The target is an HTH GntR-type domain-containing protein, from a family of helix-turn-helix DNA-binding proteins. Its site spans helices, strands and loops, mixing hydrophobic patches with charged side chains.

Target sequence: MKIIINTSLMVPIYEQIVDQIKMLIRNGELKENDNLPSVRALAKELKISALTVKKAYDNLESEGFTVTVHGKGTYVAATNTELLLEEQKKELEADLEQAIQKGRRCGICDEDIKSLFELILEG

The binder is an antibody Fv, starting as: VH: QVQLVQSGAEVKKPGASVKVSCKASGYQLHNNVMHWVRQAPGQGLEWMGWILALRDTTNYAQKVQGRVTMTADTSTSTAYMDLRSLRSDDTAVYYCARTDSKYGLDVWGQGTTVTVSS VL: DIVMTQTPLSLSVTPGQPASISCKSSQSVVDSDGFLLLYWYLQKPGQPPQLLIYEVSNRASGVPDRFSGSGSGTDFTLKISRVEAEDVGIYYCMQTAGEHYTFGQGTKVEIK

In silico complex, binder last:
Amino acid sequence: MKIIINTSLMVPIYEQIVDQIKMLIRNGELKENDNLPSVRALAKELKISALTVKKAYDNLESEGFTVTVHGKGTYVAATNTELLLEEQKKELEADLEQAIQKGRRCGICDEDIKSLFELILEG
Amino acid sequence: QVQLVQSGAEVKKPGASVKVSCKASGYQLHNNVMHWVRQAPGQGLEWMGWILALRDTTNYAQKVQGRVTMTADTSTSTAYMDLRSLRSDDTAVYYCARTDSKYGLDVWGQGTTVTVSS
Amino acid sequence: DIVMTQTPLSLSVTPGQPASISCKSSQSVVDSDGFLLLYWYLQKPGQPPQLLIYEVSNRASGVPDRFSGSGSGTDFTLKISRVEAEDVGIYYCMQTAGEHYTFGQGTKVEIK
Repeated sequence: MKIIINTSLMVPIYEQIVDQIKMLIRNGELKENDNLPSVRALAKELKISALTVKKAYDNLESEGFTVTVHGKGTYVAATNTELLLEEQKKELEADLEQAIQKGRRCGICDEDIKSLFELILEG
Repeated sequence: QVQLVQSGAEVKKPGASVKVSCKASGYQLHNNVMHWVRQAPGQGLEWMGWILALRDTTNYAQKVQGRVTMTADTSTSTAYMDLRSLRSDDTAVYYCARTDSKYGLDVWGQGTTVTVSS
Repeated sequence: DIVMTQTPLSLSVTPGQPASISCKSSQSVVDSDGFLLLYWYLQKPGQPPQLLIYEVSNRASGVPDRFSGSGSGTDFTLKISRVEAEDVGIYYCMQTAGEHYTFGQGTKVEIK
């Protein structure tokens, strides 16, 4: 499992870990029942605090992507189609927001942004 | 919202078996560890074991090892605890509880009273 | 198995006064990643247990700030700064660091 931390991003390190693990699960590089590195092992590899990695793993478990068995490890949860669709929808919403903000910065009014969106849906 | 709903009270004779059910909603039973904890009348909490369906694994407390079987039916989102060769000291309220690695046993069922008497 | 020993086993408190419950473990409750896995539960009369404190000192959602947990090594304490009528019940400590989870014997808290 390869995680790359970018300290120049405006995204907290623990969120970067969460997002990259979700991507590896989504694209099939991490499969159901695969064992993730321990919190300590990943923290050592990434040269970050164990608390940061624990926060990422706690978030992944809370969202239903992993399960932790104390003394055994952290495992990728069974695929949940509804959960994966929810994550894809969140990504689409974020992309749409960025596109809208870009249009506004260029001086495009909201009605023209809507018209552009409808045209794109037709094509 | 996460919720655990258990089967109703049971009265059994010594030597019989009991199977308590725990229906989970609001989360994926298959992907979480389920614990069973019991409480004899006037006594404290006693951990019995856990099951994780994802890995097809169980872990049982020494006191009940060999007499207990914990199972999960993912299609009905229901966990089961089967306790065999019942004795009068198995009289207790039996709880199911979900594990969270951060919060521990964070969601509990309402409890199932099992009475073992001759 | 890790034995969890609570003191006192019973506590009668005047409303508005503080209460303190001790929990001692027979061995360390530190996991392989260095985190302390010690939890506190309240069982109100006629109800299943509910989580109060996770990982020694963190309050669960909706738990009033009059509850606080502390400790390290094998010695842990739950404090209630001002006991209220709704705090009546049996308090348990629990550890998840061992192969098997274990609870303390419980501390019954009553109002005088």

HC and LC mark its heavy and light chains, each numbered sequentially. All structures here are modelled, and all binding effects are predicted from them rather than measured. Each design makes one edit to the parent, the best design so far.

Problem: Does binding survive HC L52Y intact?

Solution: No, predicted binding weakens sharply. The CDR-H2 leucine rests against target V67, on a strand, while the tyrosine design has no reliable bound structure. A large ring probably does not fit here.

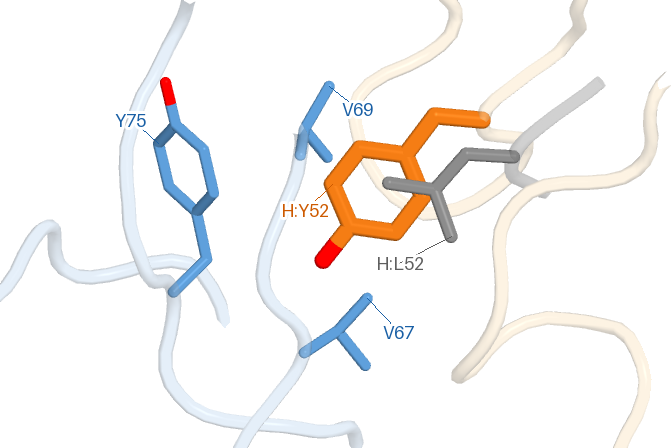
HC L52Y near target V67, V69 and Y75, with the old side chain gray, the new one orange and target residues blue. Throughout, dashed lines are the polar contacts of just the one model drawn; some don't hold up in repeat predictions, and the text doesn't count them.

Problem: How does HC N31L alter the interaction?

Solution: The predicted interaction is greatly diminished. This CDR-H1 asparagine touches target A77 and A78 and hydrogen bonds to the A78 backbone. Leucine is similar in size but cannot make that bond, which may be why the binder's placement becomes uncertain.

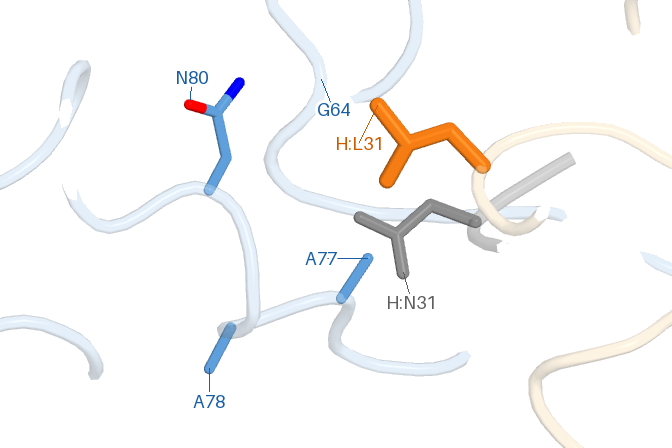
HC N31L beside target A77, A78 and N80.

Problem: What does HC L54S do to the interaction?

Solution: It loosens the modelled interaction considerably. The CDR-H2 leucine nestles among target loop residues E32, A77 and A78. With serine, no convincing complex emerges, suggesting that this spot needs more nonpolar bulk.

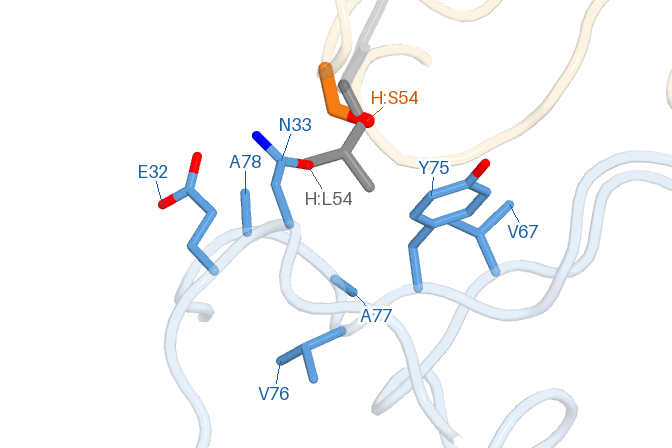
HC L54S among target E32, A77 and A78.

Problem: Is binding enhanced by LC D33T?

Solution: No, it is predicted to diminish. The CDR-L1 aspartate lies against target V39 and hydrogen bonds to the backbone of target R40. The threonine design cannot be placed reliably, perhaps because a hydroxyl substitutes poorly for that carboxylate.

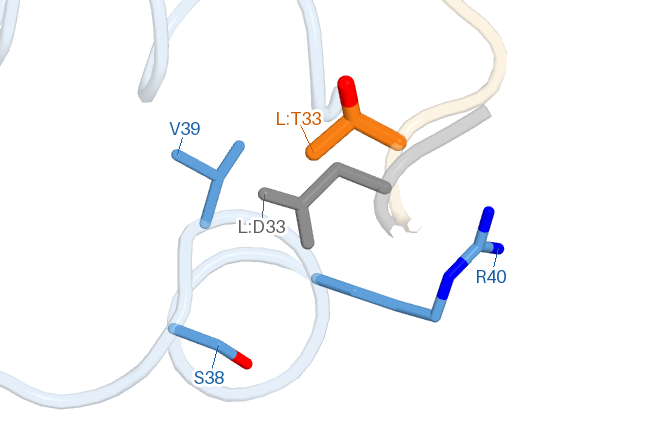
LC D33T near target S38, V39 and R40.

Problem: True or false: relative to the parent, HC R55N would favor binding.

Solution: False; predicted binding is about the same, and the parent stays. Asparagine keeps this CDR-H2 position's hydrogen bond to target N33 but loses contact with target Y75. A new contact between HC H30 and target A78 may compensate.

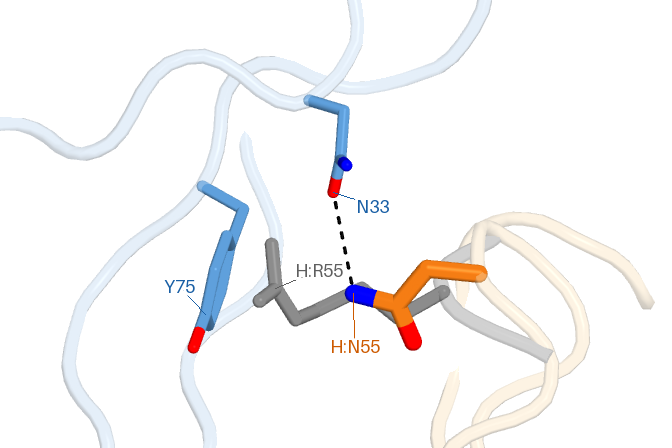
HC R55N beside target N33 and Y75.

Problem: Would HC D100T be expected to raise or lower binding?

Solution: Raise it, most likely. The CDR-H3 aspartate sits near another negative charge, target E61, on a helix. Neutral threonine packs against that glutamate, presumably relieving repulsion, and HC S101 gains contact with target H70. The edit is carried forward.

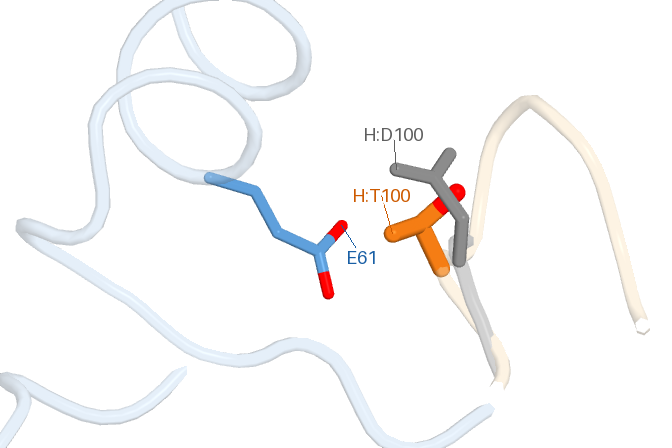
HC D100T next to target E61.

Problem: Does binding come through HC R55P intact?

Solution: No, it is predicted to weaken severely. Arginine engages target N33 and Y75, whereas proline leaves no trustworthy arrangement to inspect. Its ring restricts the backbone and may distort CDR-H2.

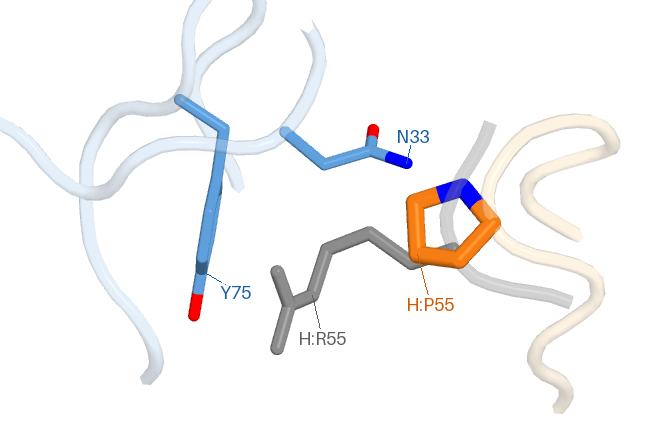
HC R55P near target N33 and Y75.

Problem: How does LC D33Q change the interaction?

Solution: The computed interaction is diminished. Glutamine touches target V39 and R40, and HC H30 picks up target A78, but the hydrogen bond to the R40 backbone disappears. As with threonine, the short carboxylate seems hard to replace.

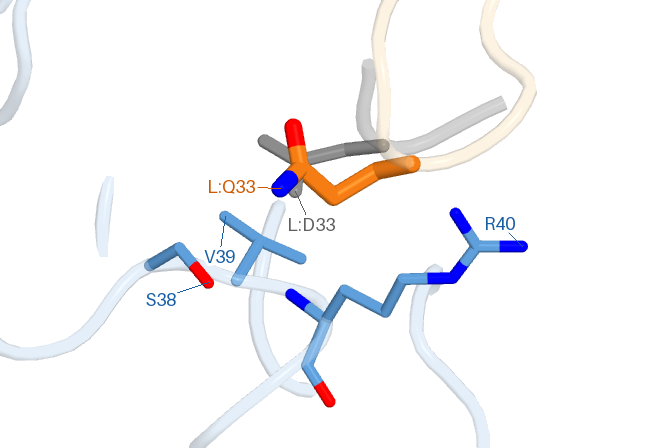
LC D33Q beside target S38, V39 and R40.

Problem: What does LC S32D do to the interaction?

Solution: It loosens the predicted interaction. Both residues hydrogen bond to target R40 through their own backbone. An acid near arginine looks attractive, but no salt bridge appears, and the contacts do not explain the loss.

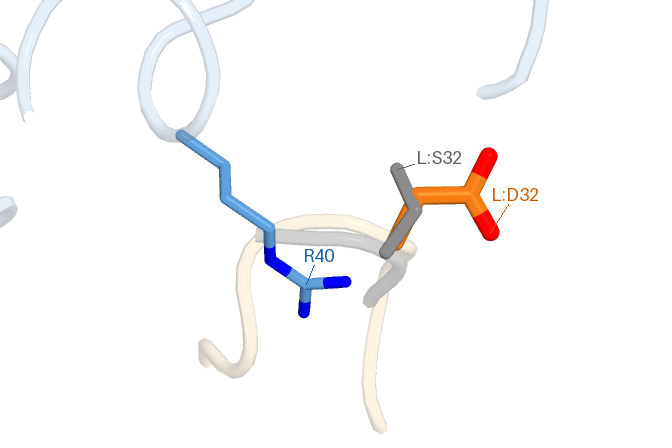
LC S32D next to target R40.

Problem: Does LC E99K enhance binding?

Solution: No, predicted binding falls steeply. In the parent, this CDR-L3 glutamate forms a salt bridge with target K72. Lysine makes no lasting contact and probably repels that partner, a loss apparently not offset by a new hydrogen bond from HC R55 to the target N33 backbone.

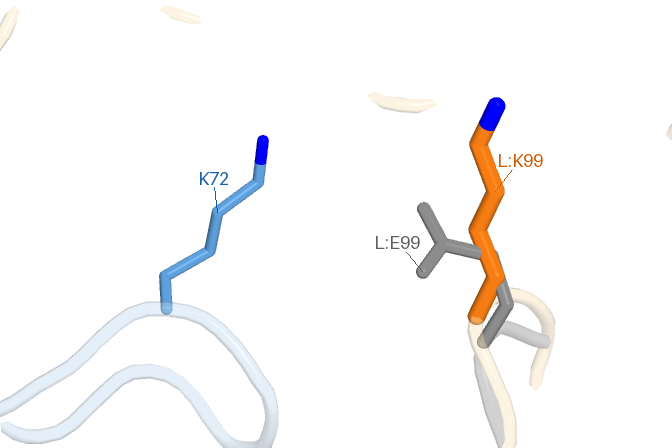
LC E99K near target K72.

Problem: True or false: HC R55I would favor binding over the parent.

Solution: False; computed binding is essentially unaffected, so arginine stays. Isoleucine keeps contact with target Y75 but gives up target N33, the reverse of asparagine, while HC W50 gains contact with target K72. Neither of arginine's partners seems individually essential.

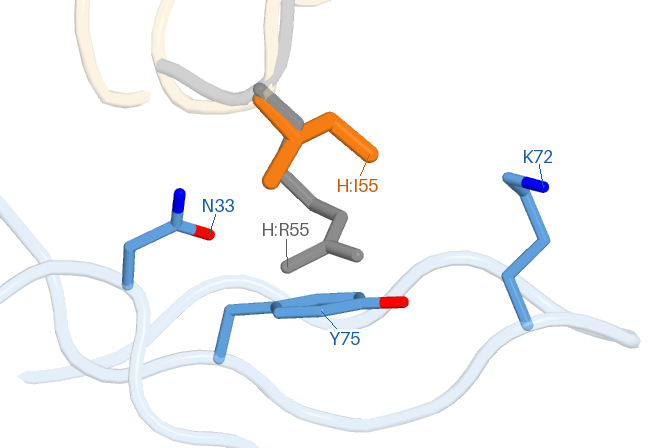
HC R55I with target N33, K72 and Y75.

Problem: Should we expect HC L52F to raise or lower binding?

Solution: Lower it, and by a lot, the prediction says. Leucine's contact with target V67 gives way to an uncertain complex. Since phenylalanine fares like tyrosine, the likely trouble is the ring rather than the hydroxyl.

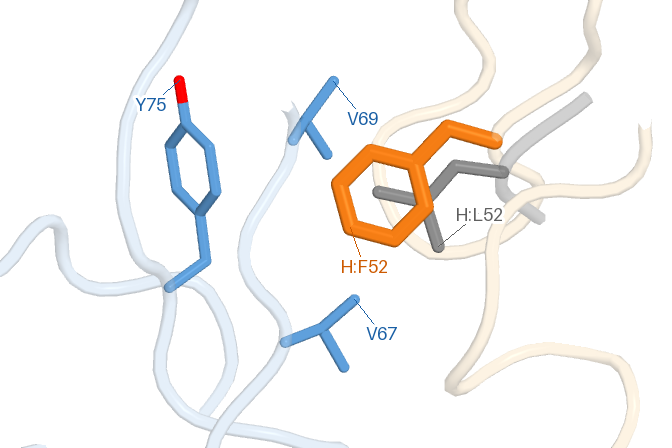
HC L52F near target V67, V69 and Y75.

Problem: Does binding survive HC T57D intact?

Solution: Yes, and it is predicted to improve. The CDR-H2 threonine has no consistent partner, whereas aspartate forms a salt bridge with target K72, the probable source of the gain. HC W50 also comes to rest against that lysine. The edit joins HC D100T in the parent.

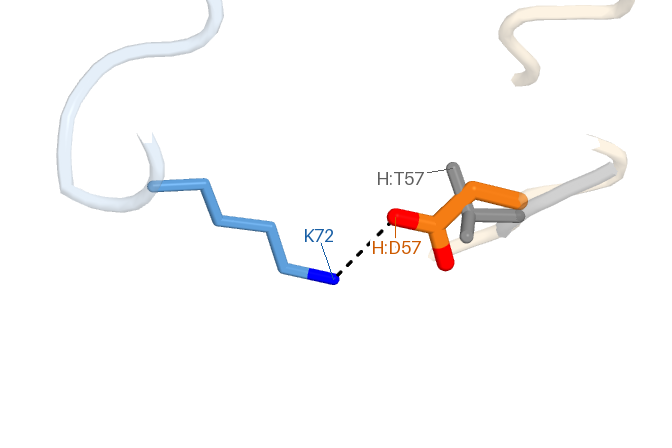
HC T57D beside target K72.

Problem: How does HC R55H alter the interaction?

Solution: The modelled interaction is much diminished. Histidine touches target N33 and Y75 but lacks arginine's hydrogen bond to N33. Isoleucine lacks it too and is tolerated, albeit in an earlier parent, so the contacts leave this drop unexplained.

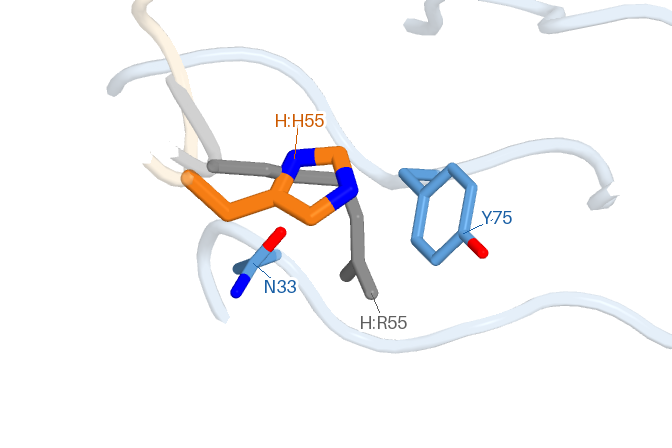
HC R55H next to target N33 and Y75.

Problem: What does HC T99S do to the interaction?

Solution: It tightens the predicted interaction, and the edit is kept. Neither residue steadily touches the target. HC W50 loses contact with target K72, and HC S101 loses one hydrogen bond each to target E61 and H70. These changes do not account for the gain; perhaps the smaller side chain lets CDR-H3 settle more comfortably.

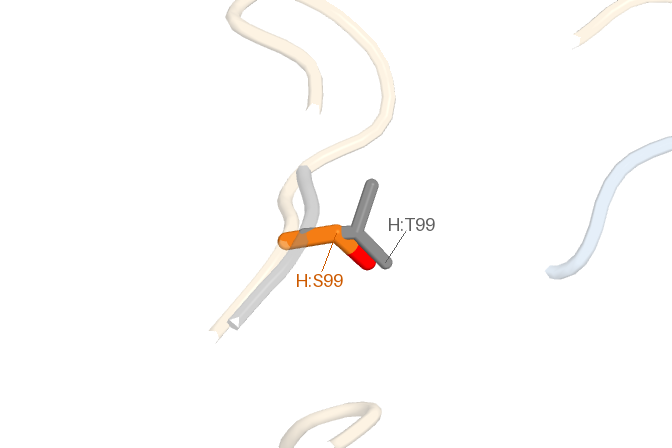
HC T99S, with no target residue close enough to draw.

The best design of the series is HC T57D+T99S+D100T, with a confidently modelled interface and predicted binding far better than the start.

Final sequence: VH: QVQLVQSGAEVKKPGASVKVSCKASGYQLHNNVMHWVRQAPGQGLEWMGWILALRDDTNYAQKVQGRVTMTADTSTSTAYMDLRSLRSDDTAVYYCARSTSKYGLDVWGQGTTVTVSS VL: DIVMTQTPLSLSVTPGQPASISCKSSQSVVDSDGFLLLYWYLQKPGQPPQLLIYEVSNRASGVPDRFSGSGSGTDFTLKISRVEAEDVGIYYCMQTAGEHYTFGQGTKVEIK

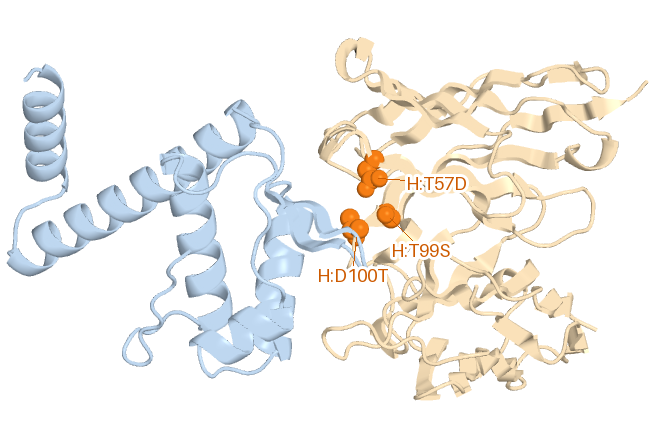
The final complex, with the target pale blue, the binder pale orange and side chains that differ from the start as orange spheres.

So what does this target want? Against its strand and loop surface, the predictions favor leucines at HC 52 and HC 54, which meet target V67 and the A77–A78 loop respectively. They also favor short polar side chains that bond to the target's backbone: HC N31 for A78 and LC D33 for R40.

Charge should suit its surroundings, with acids at HC 57 and LC 99 for target K72 and neutral threonine at HC 100 near target E61. Serine is preferred to threonine at HC 99 and to aspartate at LC 32. HC 55 accepts arginine, asparagine or isoleucine.

The predictions argue against aromatic rings at HC 52, shrinking HC 54 to serine, proline or histidine at HC 55, and placing like charges across the interface.